Engineer: The target is a UBC core domain-containing protein from Micromonosporaceae.

Target sequence: MTTTRPPVITWWEDDPRRLAAELAAMEVAAPGLLWDTAGAGGWQGEVPLWPFDREEPRCLGELVEGKLLHVEINLKPAHPMLFPLVFPKVPLFPDTLGDPDWHLAPIGSLCLFRGTAWWDPTTLVADLIPKISGWYLEYRLMRRGRIERMPDRGIDRDPELDRLVDHCTQPVG

Starting binder sequence: GKEIIRMKIAEVKEELKIIREQISSLENAEKKTDANKKWLKYYQDGEKHYEKVLKILQEQLAQ

The predicted pose of the binder on its target:
Amino acid sequence: MTTTRPPVITWWEDDPRRLAAELAAMEVAAPGLLWDTAGAGGWQGEVPLWPFDREEPRCLGELVEGKLLHVEINLKPAHPMLFPLVFPKVPLFPDTLGDPDWHLAPIGSLCLFRGTAWWDPTTLVADLIPKISGWYLEYRLMRRGRIERMPDRGIDRDPELDRLVDHCTQPVG
Amino acid sequence: GKEIIRMKIAEVKEELKIIREQISSLENAEKKTDANKKWLKYYQDGEKHYEKVLKILQEQLAQ
């Protein structure tokens, strides 16, 4: 008898209804992310700049210099019991790695959960998209010195921050 | 079945082990910087979360 046993089936083979819900929700929330069955499953691709249900700020493109955030989302074999890891990949942010003021863990993953707002196993991965996109905009705001630290209530939750995004410094030209 | 629940329990226990190692390292640090305190709080919250998840899985296993 071996000392370990590989998983008999994947989490999505164990719960195909969960997979169907995950894929349908992600297609709506972030159509630029592609599902990948490697490892324990995940998504890779570009997240939307403004996934919020409110008017997009006029200067959003200037803030991000026209660059979309490319991420990898890696699930674990016990999904959805363990929260997914989200890695910002492009643009690369090496100088903020492991700094809690930038909400980046030492392994390069985003720190999306705080306090009582932790991952609930009924949460769909697509529900993270506003937090991921919000993080990217907050990162850009921090780089420009418009905020000094990642806010506790980010752009996904606090529309007052939209005015900081809507600060056009130069016309395209 | 119960074999899949046992696999999930093992995965959550491994995650808790990693989190507890991070907590121990941060508690034993010579300096208690603001960054150190923020990481400690983050991992402590994660520990409490996964202890709850583990309890749920263990109850499912026991029926």
């Amino acid at each position: 008898m071996t000392t370990t046993r590989p998983p008999v089936i994947t989490w999505w083979e164990d719960d195909p209804r969960r997979l169907a819900a995950e894929l349908a929700a992600m297609e709506v929330a972030a159509p630029g992310l592609l599902w990948d069955t490697a490892g324990a499953g995940g998504w890779q691709g570009e997240v939307p700049l403004w996934p919020f249900d409110r008017e997009e700020p006029r200067c959003l493109g200037e803030l991000v210099e026209g660059k979309l955030l490319h991420v990898e989302i890696n699930l674990k074999p016990a999904h959805p019991m363990l929260f997914p890891l989200v890695f910002p990949k492009v643009p690369l942010f090496p100088d903020t790695l492991g700094d809690p003021d930038w909400h980046l863990a030492p392994i390069g993953s985003l720190c999306l959960f705080r306090g009582t707002a932790w991952w609930d196993p009924t949460t769909l991965v697509a529900d993270l998209i506003p937090k991921i996109s919000g993080w990217y905009l907050e990162y850009r705001l921090m780089r420009r010195g418009r905020i000094e630290r990642m806010p506790d209530r980010g752009i996904d939750r606090d529309p007052e921050l939209d005015r900081l995004v809507d600060h056009c410094t130069q016309p395209v030209g | 079945g119960k074999e899949i629940i046992r696999m999930k329990i093992a995965e959550v226990k491994e995650e808790l082990k990693i989190i507890r190692e991070q907590i121990s390292s941060l508690e034993n640090a010579e300096k208690k910087t603001d960054a150190n305190k923020k990481w400690l709080k983050y991992y402590q919250d994660g520990e409490k979360h996964y202890e709850k998840v583990l309890k749920i899985l263990q109850e499912q296993l026991a029926q």

Analyst: All the structures and binding effects discussed here are computed, with nothing measured.

Engineer: What does Y to M at position 43, in the binder's second helix, do?

Analyst: The design is about level with the starting binder in the prediction. Y43 only grazes the target's P106, and methionine makes no consistent contact. The aromatic ring apparently contributes little here. The starting binder remains the template, meaning the best design so far, on which the next mutation is made.

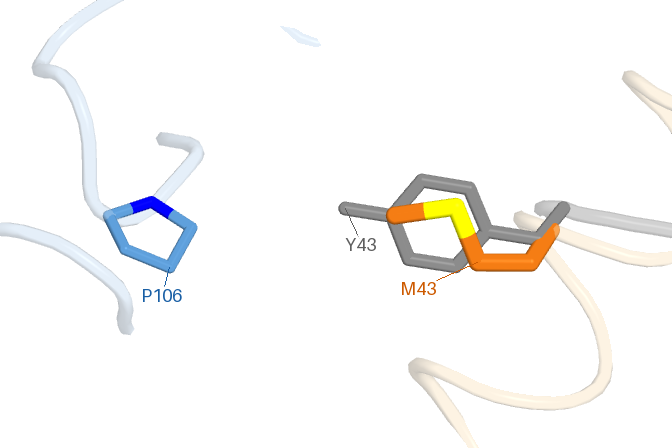
Y to M at binder position 43 near target P106, with the old side chain in gray, the new one in orange and the target in blue. In every panel, a dashed line is a polar contact in that particular model; the description keeps to bonds found in a majority of the models.

Engineer: What about I to H at position 4, in the first helix?

Analyst: Predicted affinity is essentially unchanged. Isoleucine rests against the target's I9 and D14. Histidine gives up I9 but stays against D14 and hydrogen-bonds to it, while binder E11 gains a hydrogen bond to the backbone of target A78. The polar gains may simply offset the lost hydrophobic contact. The template keeps I4.

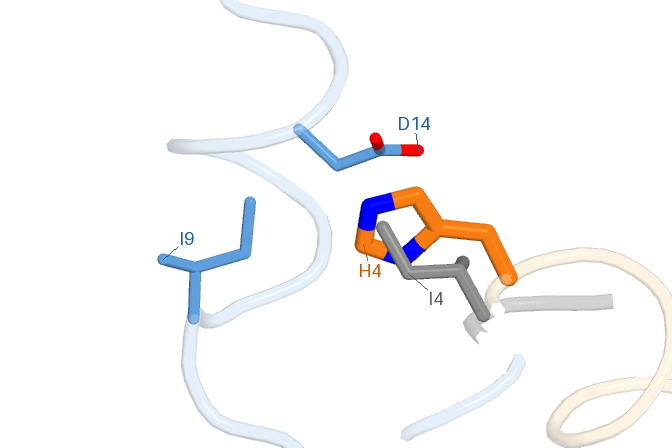
I to H at binder position 4, with target I9 and D14.

Engineer: And Y to H at position 50, in the second helix?

Analyst: This design comes out far ahead in the prediction. Tyrosine lies against the target's L82 and F83 and hydrogen-bonds to the F83 backbone. Histidine keeps both contacts without that bond. Elsewhere, binder E15 settles against target K76 and binder D45 against target G115, while binder K8 loses its salt bridge to target D14.

The contacts alone hardly explain so large a gain. Possibly the smaller ring fits this hydrophobic patch more comfortably and lets the helices seat better. H50 goes into the template.

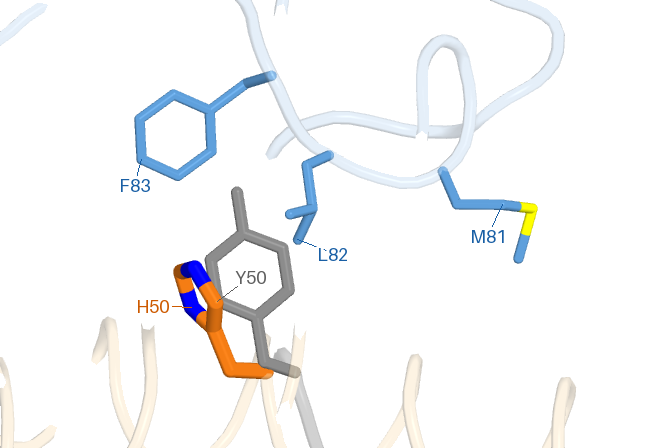
Y to H at binder position 50, with target M81, L82 and F83.

Engineer: How does Y to V at position 42, on the same helix, fare?

Analyst: The modelled interface deteriorates. Tyrosine lies against the target's C111 and W118. Valine keeps C111 and touches F113 and R114, but no longer reaches W118, and binder D45 loses target G115. A short, branched side chain is probably a poor substitute for a broad ring beside tryptophan, even with new neighbors. Y42 stays.

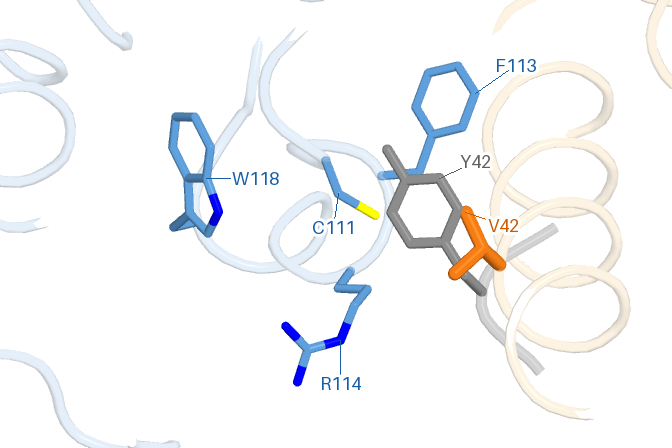
Y to V at binder position 42, with target C111, F113, R114 and W118.

Engineer: What happens with I to T at position 56, near the end of the second helix?

Analyst: The score hardly separates it from the template. Both side chains touch the target's M81, although binder M7 loses a contact with target V8. Threonine is branched like isoleucine and still has a methyl group, which may be all this contact needs. The mutation is not carried forward.

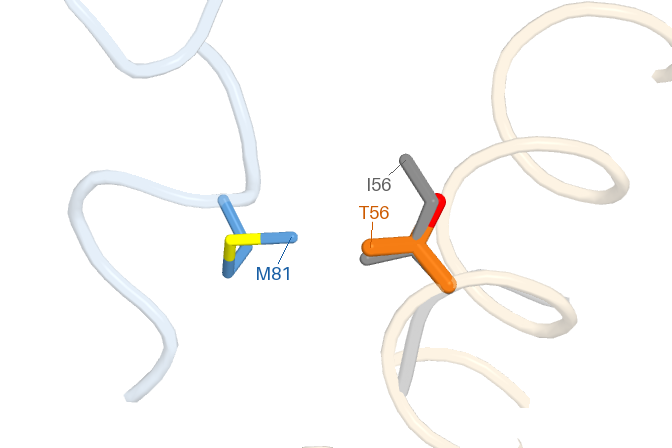
I to T at binder position 56, with target M81.

Engineer: What about Y to D at position 42?

Analyst: That is expected to reduce affinity. Aspartate forms a salt bridge with the target's R114, and binder E11 gains a contact with target K76, but the tyrosine's contacts with C111 and W118 both disappear. Valine and aspartate each give up W118 and each fall behind, which suggests that covering this tryptophan matters more than pairing with a nearby charge. The template retains tyrosine.

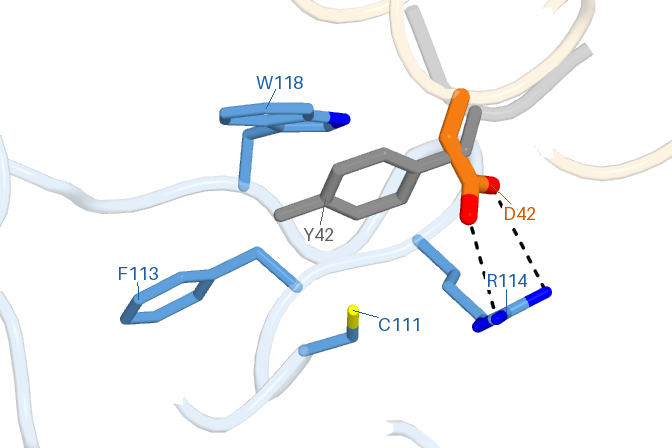
Y to D at binder position 42, with target C111, F113, R114 and W118.

Engineer: And E to K at position 47, in the second helix?

Analyst: The predicted effect is neutral. Neither glutamate nor lysine keeps a contact with the target, so reversing the charge presumably has little to act on. E47 remains.

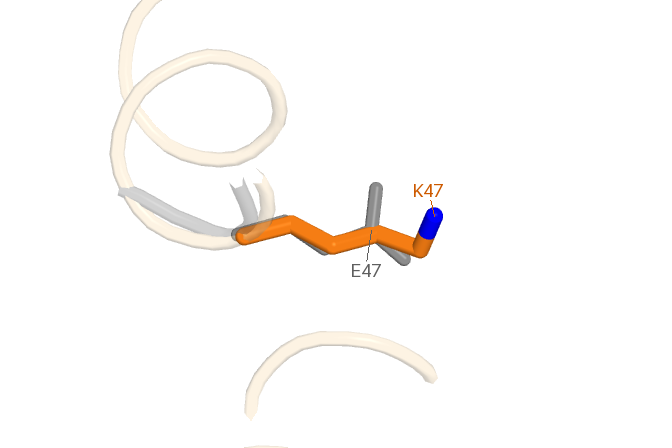
E to K at binder position 47, with no target residue close enough to be drawn.

Engineer: What does G to M at the adjacent position 46 do?

Analyst: The modelled interface improves. Glycine, with no side chain, only brushes the target's W118, whereas methionine reaches both W118 and F83. Its flexible, nonpolar chain probably fills space left empty beside the two aromatic rings. Methionine also favors a helix more than glycine does, which could help. M46 joins H50 in the template.

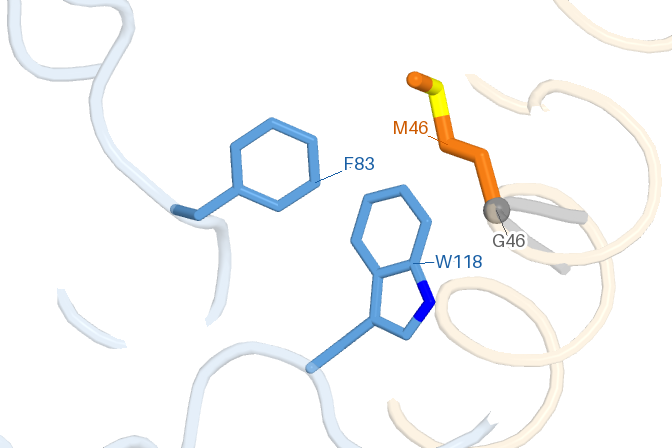
G to M at binder position 46, with target F83 and W118.

Engineer: How about H to F at position 49, a turn further along?

Analyst: This design is superior by the score. Histidine already touches the target's F83, W118 and W119. Phenylalanine keeps all three and adds L82, which binder V53 now reaches too. In exchange, binder E11 and E15 lose L82, and binder D45 loses a hydrogen bond to the backbone of target G115.

With leucine, phenylalanine and tryptophans around it, this position likely suits a fully nonpolar ring better than a polar one. F49 is carried forward.

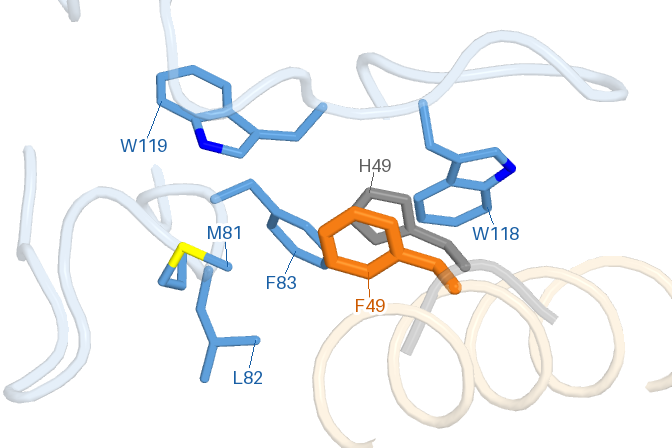
H to F at binder position 49, with target M81, L82, F83, W118 and W119.

Engineer: What about G to S at position 1?

Analyst: The modelled interface is much the same. This residue sits in the loop at the very start of the binder, and neither glycine nor serine has a lasting contact with the target. The template keeps glycine.

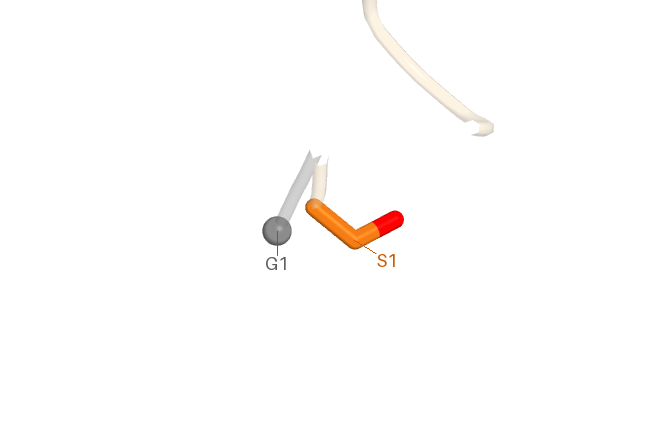
G to S at binder position 1, with no target residue near enough to be drawn.

Engineer: How does H to S at position 50 compare?

Analyst: It comes out behind in the prediction. Histidine lies against the target's L82 and F83, and serine holds on to neither. Binder E11 and E15 regain L82, apparently without making up the loss. Taken with the tyrosine result, this suggests a preferred size: enough side chain to reach the patch, but less bulk than tyrosine. H50 stays.

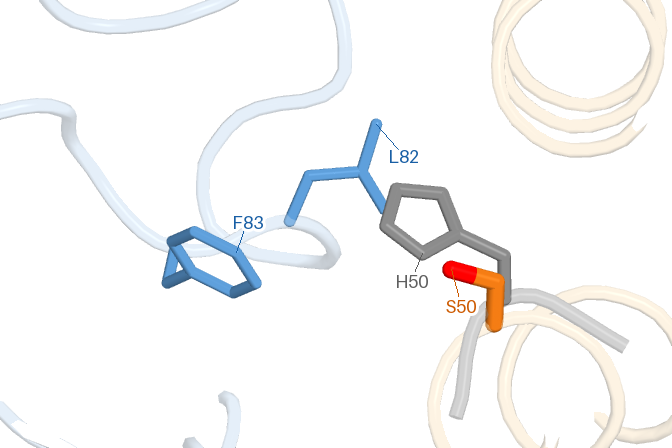
H to S at binder position 50, with target L82 and F83.

Engineer: And I to A at position 4?

Analyst: No real change in affinity is expected. Alanine still touches the target's D14 but falls short of I9. As with histidine here, losing I9 seems to cost little, so that contact is probably a minor one. The template is unchanged.

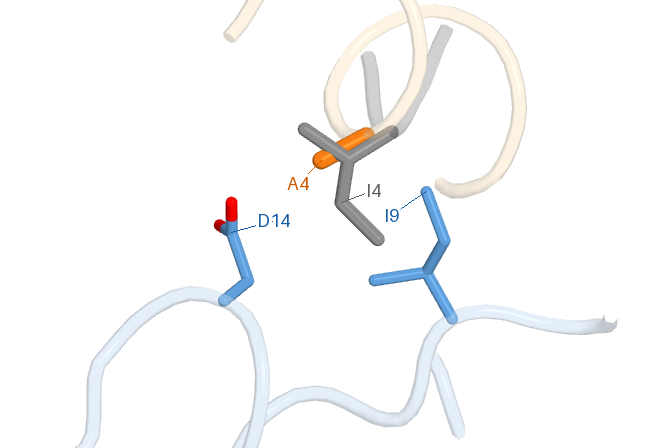
I to A at binder position 4, with target I9 and D14.

Engineer: What does I to V at position 4 give?

Analyst: It roughly ties with the template in the prediction. Valine is one carbon shorter than isoleucine and preserves the contacts with both I9 and D14 on the target. With histidine, alanine and valine all comparable to isoleucine, the position looks tolerant of size and polarity. I4 is retained.

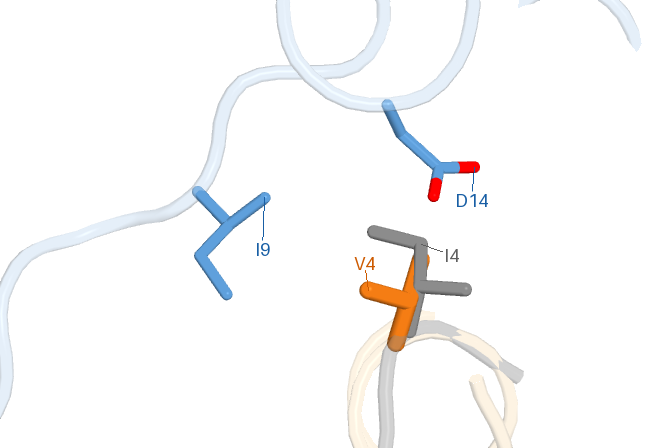
I to V at binder position 4, with target I9 and D14.

Engineer: What happens with F to K at position 49?

Analyst: The predicted effect is strongly negative. Of the phenylalanine's partners on the target, L82, F83, W118 and W119, lysine keeps only F83. It hydrogen-bonds to the backbones of F113 and T116 instead, and binder D45 and M46 both lose W118.

The damage thus spreads to neighboring residues. A charged amine is costly to bury among hydrophobic groups, and backbone hydrogen bonds probably cannot repay that cost or replace the ring. The template keeps F49.

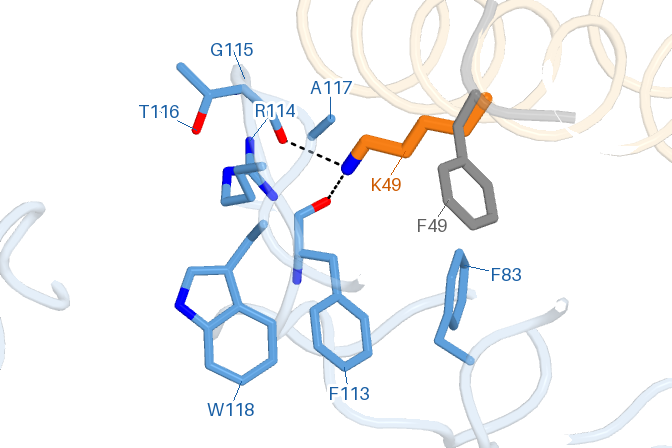
F to K at binder position 49, with target F83, F113, R114, G115, T116, A117 and W118.

Engineer: How about L to F at position 57, toward the end of the second helix?

Analyst: The design is neither superior nor inferior by the score. Leucine touches the target's M81, and phenylalanine adds A78. Binder E11 gains target L82, but binder H50 loses it, and binder I4 loses target D14. The larger ring seems to redistribute contacts without a net benefit, so L57 remains.

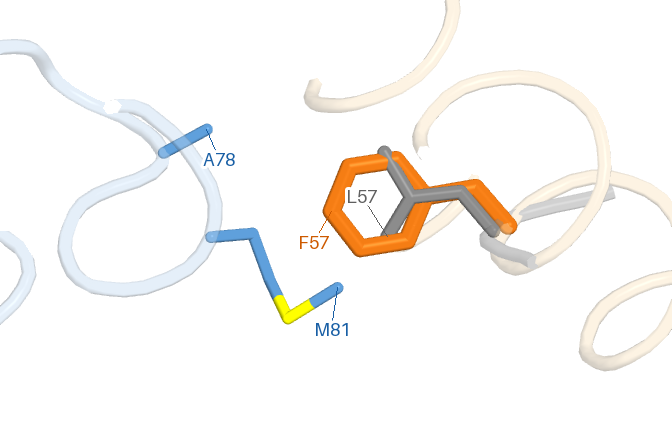
L to F at binder position 57, with target A78 and M81.

Engineer: And E to N at position 11, in the first helix?

Analyst: This mutation is expected to enhance affinity. Glutamate and asparagine both lie against the target's P77 and A78 and hydrogen-bond to the A78 backbone. The differences appear elsewhere: binder E3 meets target I9, binder K48 meets target T116, and binder K8 hydrogen-bonds to the backbone of target H79.

The residue's own contacts do not explain the gain, though a shorter, uncharged side chain may let the helix settle closer to this loop. N11 enters the template.

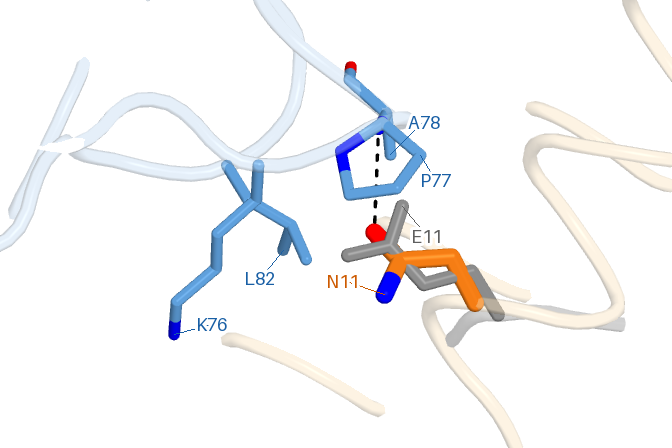
E to N at binder position 11, with target K76, P77, A78 and L82.

Engineer: Which design is best overall?

Analyst: The one combining Y to H at position 50, G to M at position 46, H to F at position 49 and E to N at position 11. It comes out far ahead of the starting binder in the prediction, and its interface is modelled with confidence.

Final binder sequence: GKEIIRMKIANVKEELKIIREQISSLENAEKKTDANKKWLKYYQDMEKFHEKVLKILQEQLAQ

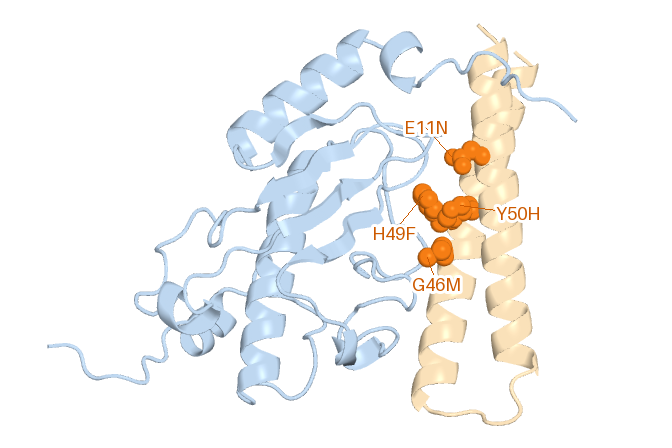
The whole final complex, with the target in pale blue, the binder in pale orange and the side chains that differ from the start as orange spheres.

Engineer: What does this target want from a binder?

Analyst: The predictions favor close coverage of the target's L82, F83, W118 and W119 by the binder's second helix. That means a nonpolar aromatic ring at position 49, a flexible hydrophobic side chain at 46, a compact ring such as histidine at 50, and a tyrosine at 42 that reaches W118. On the first helix, they favor asparagine over glutamate at 11, beside target P77 and A78.

Binder W39 also lies along the target from G98 to C111, and binder E15 and K38 form salt bridges with target K76 and D101, but no mutation tests their importance. Positions 1, 4, 43, 47, 56 and 57 tolerate the substitutions tried.

The predictions argue against lysine at 49, short side chains such as valine or aspartate at 42, and either serine or the bulkier tyrosine at 50. At 42 and 49, a new salt bridge or hydrogen bond is not predicted to compensate for losing an aromatic ring's fit against the target.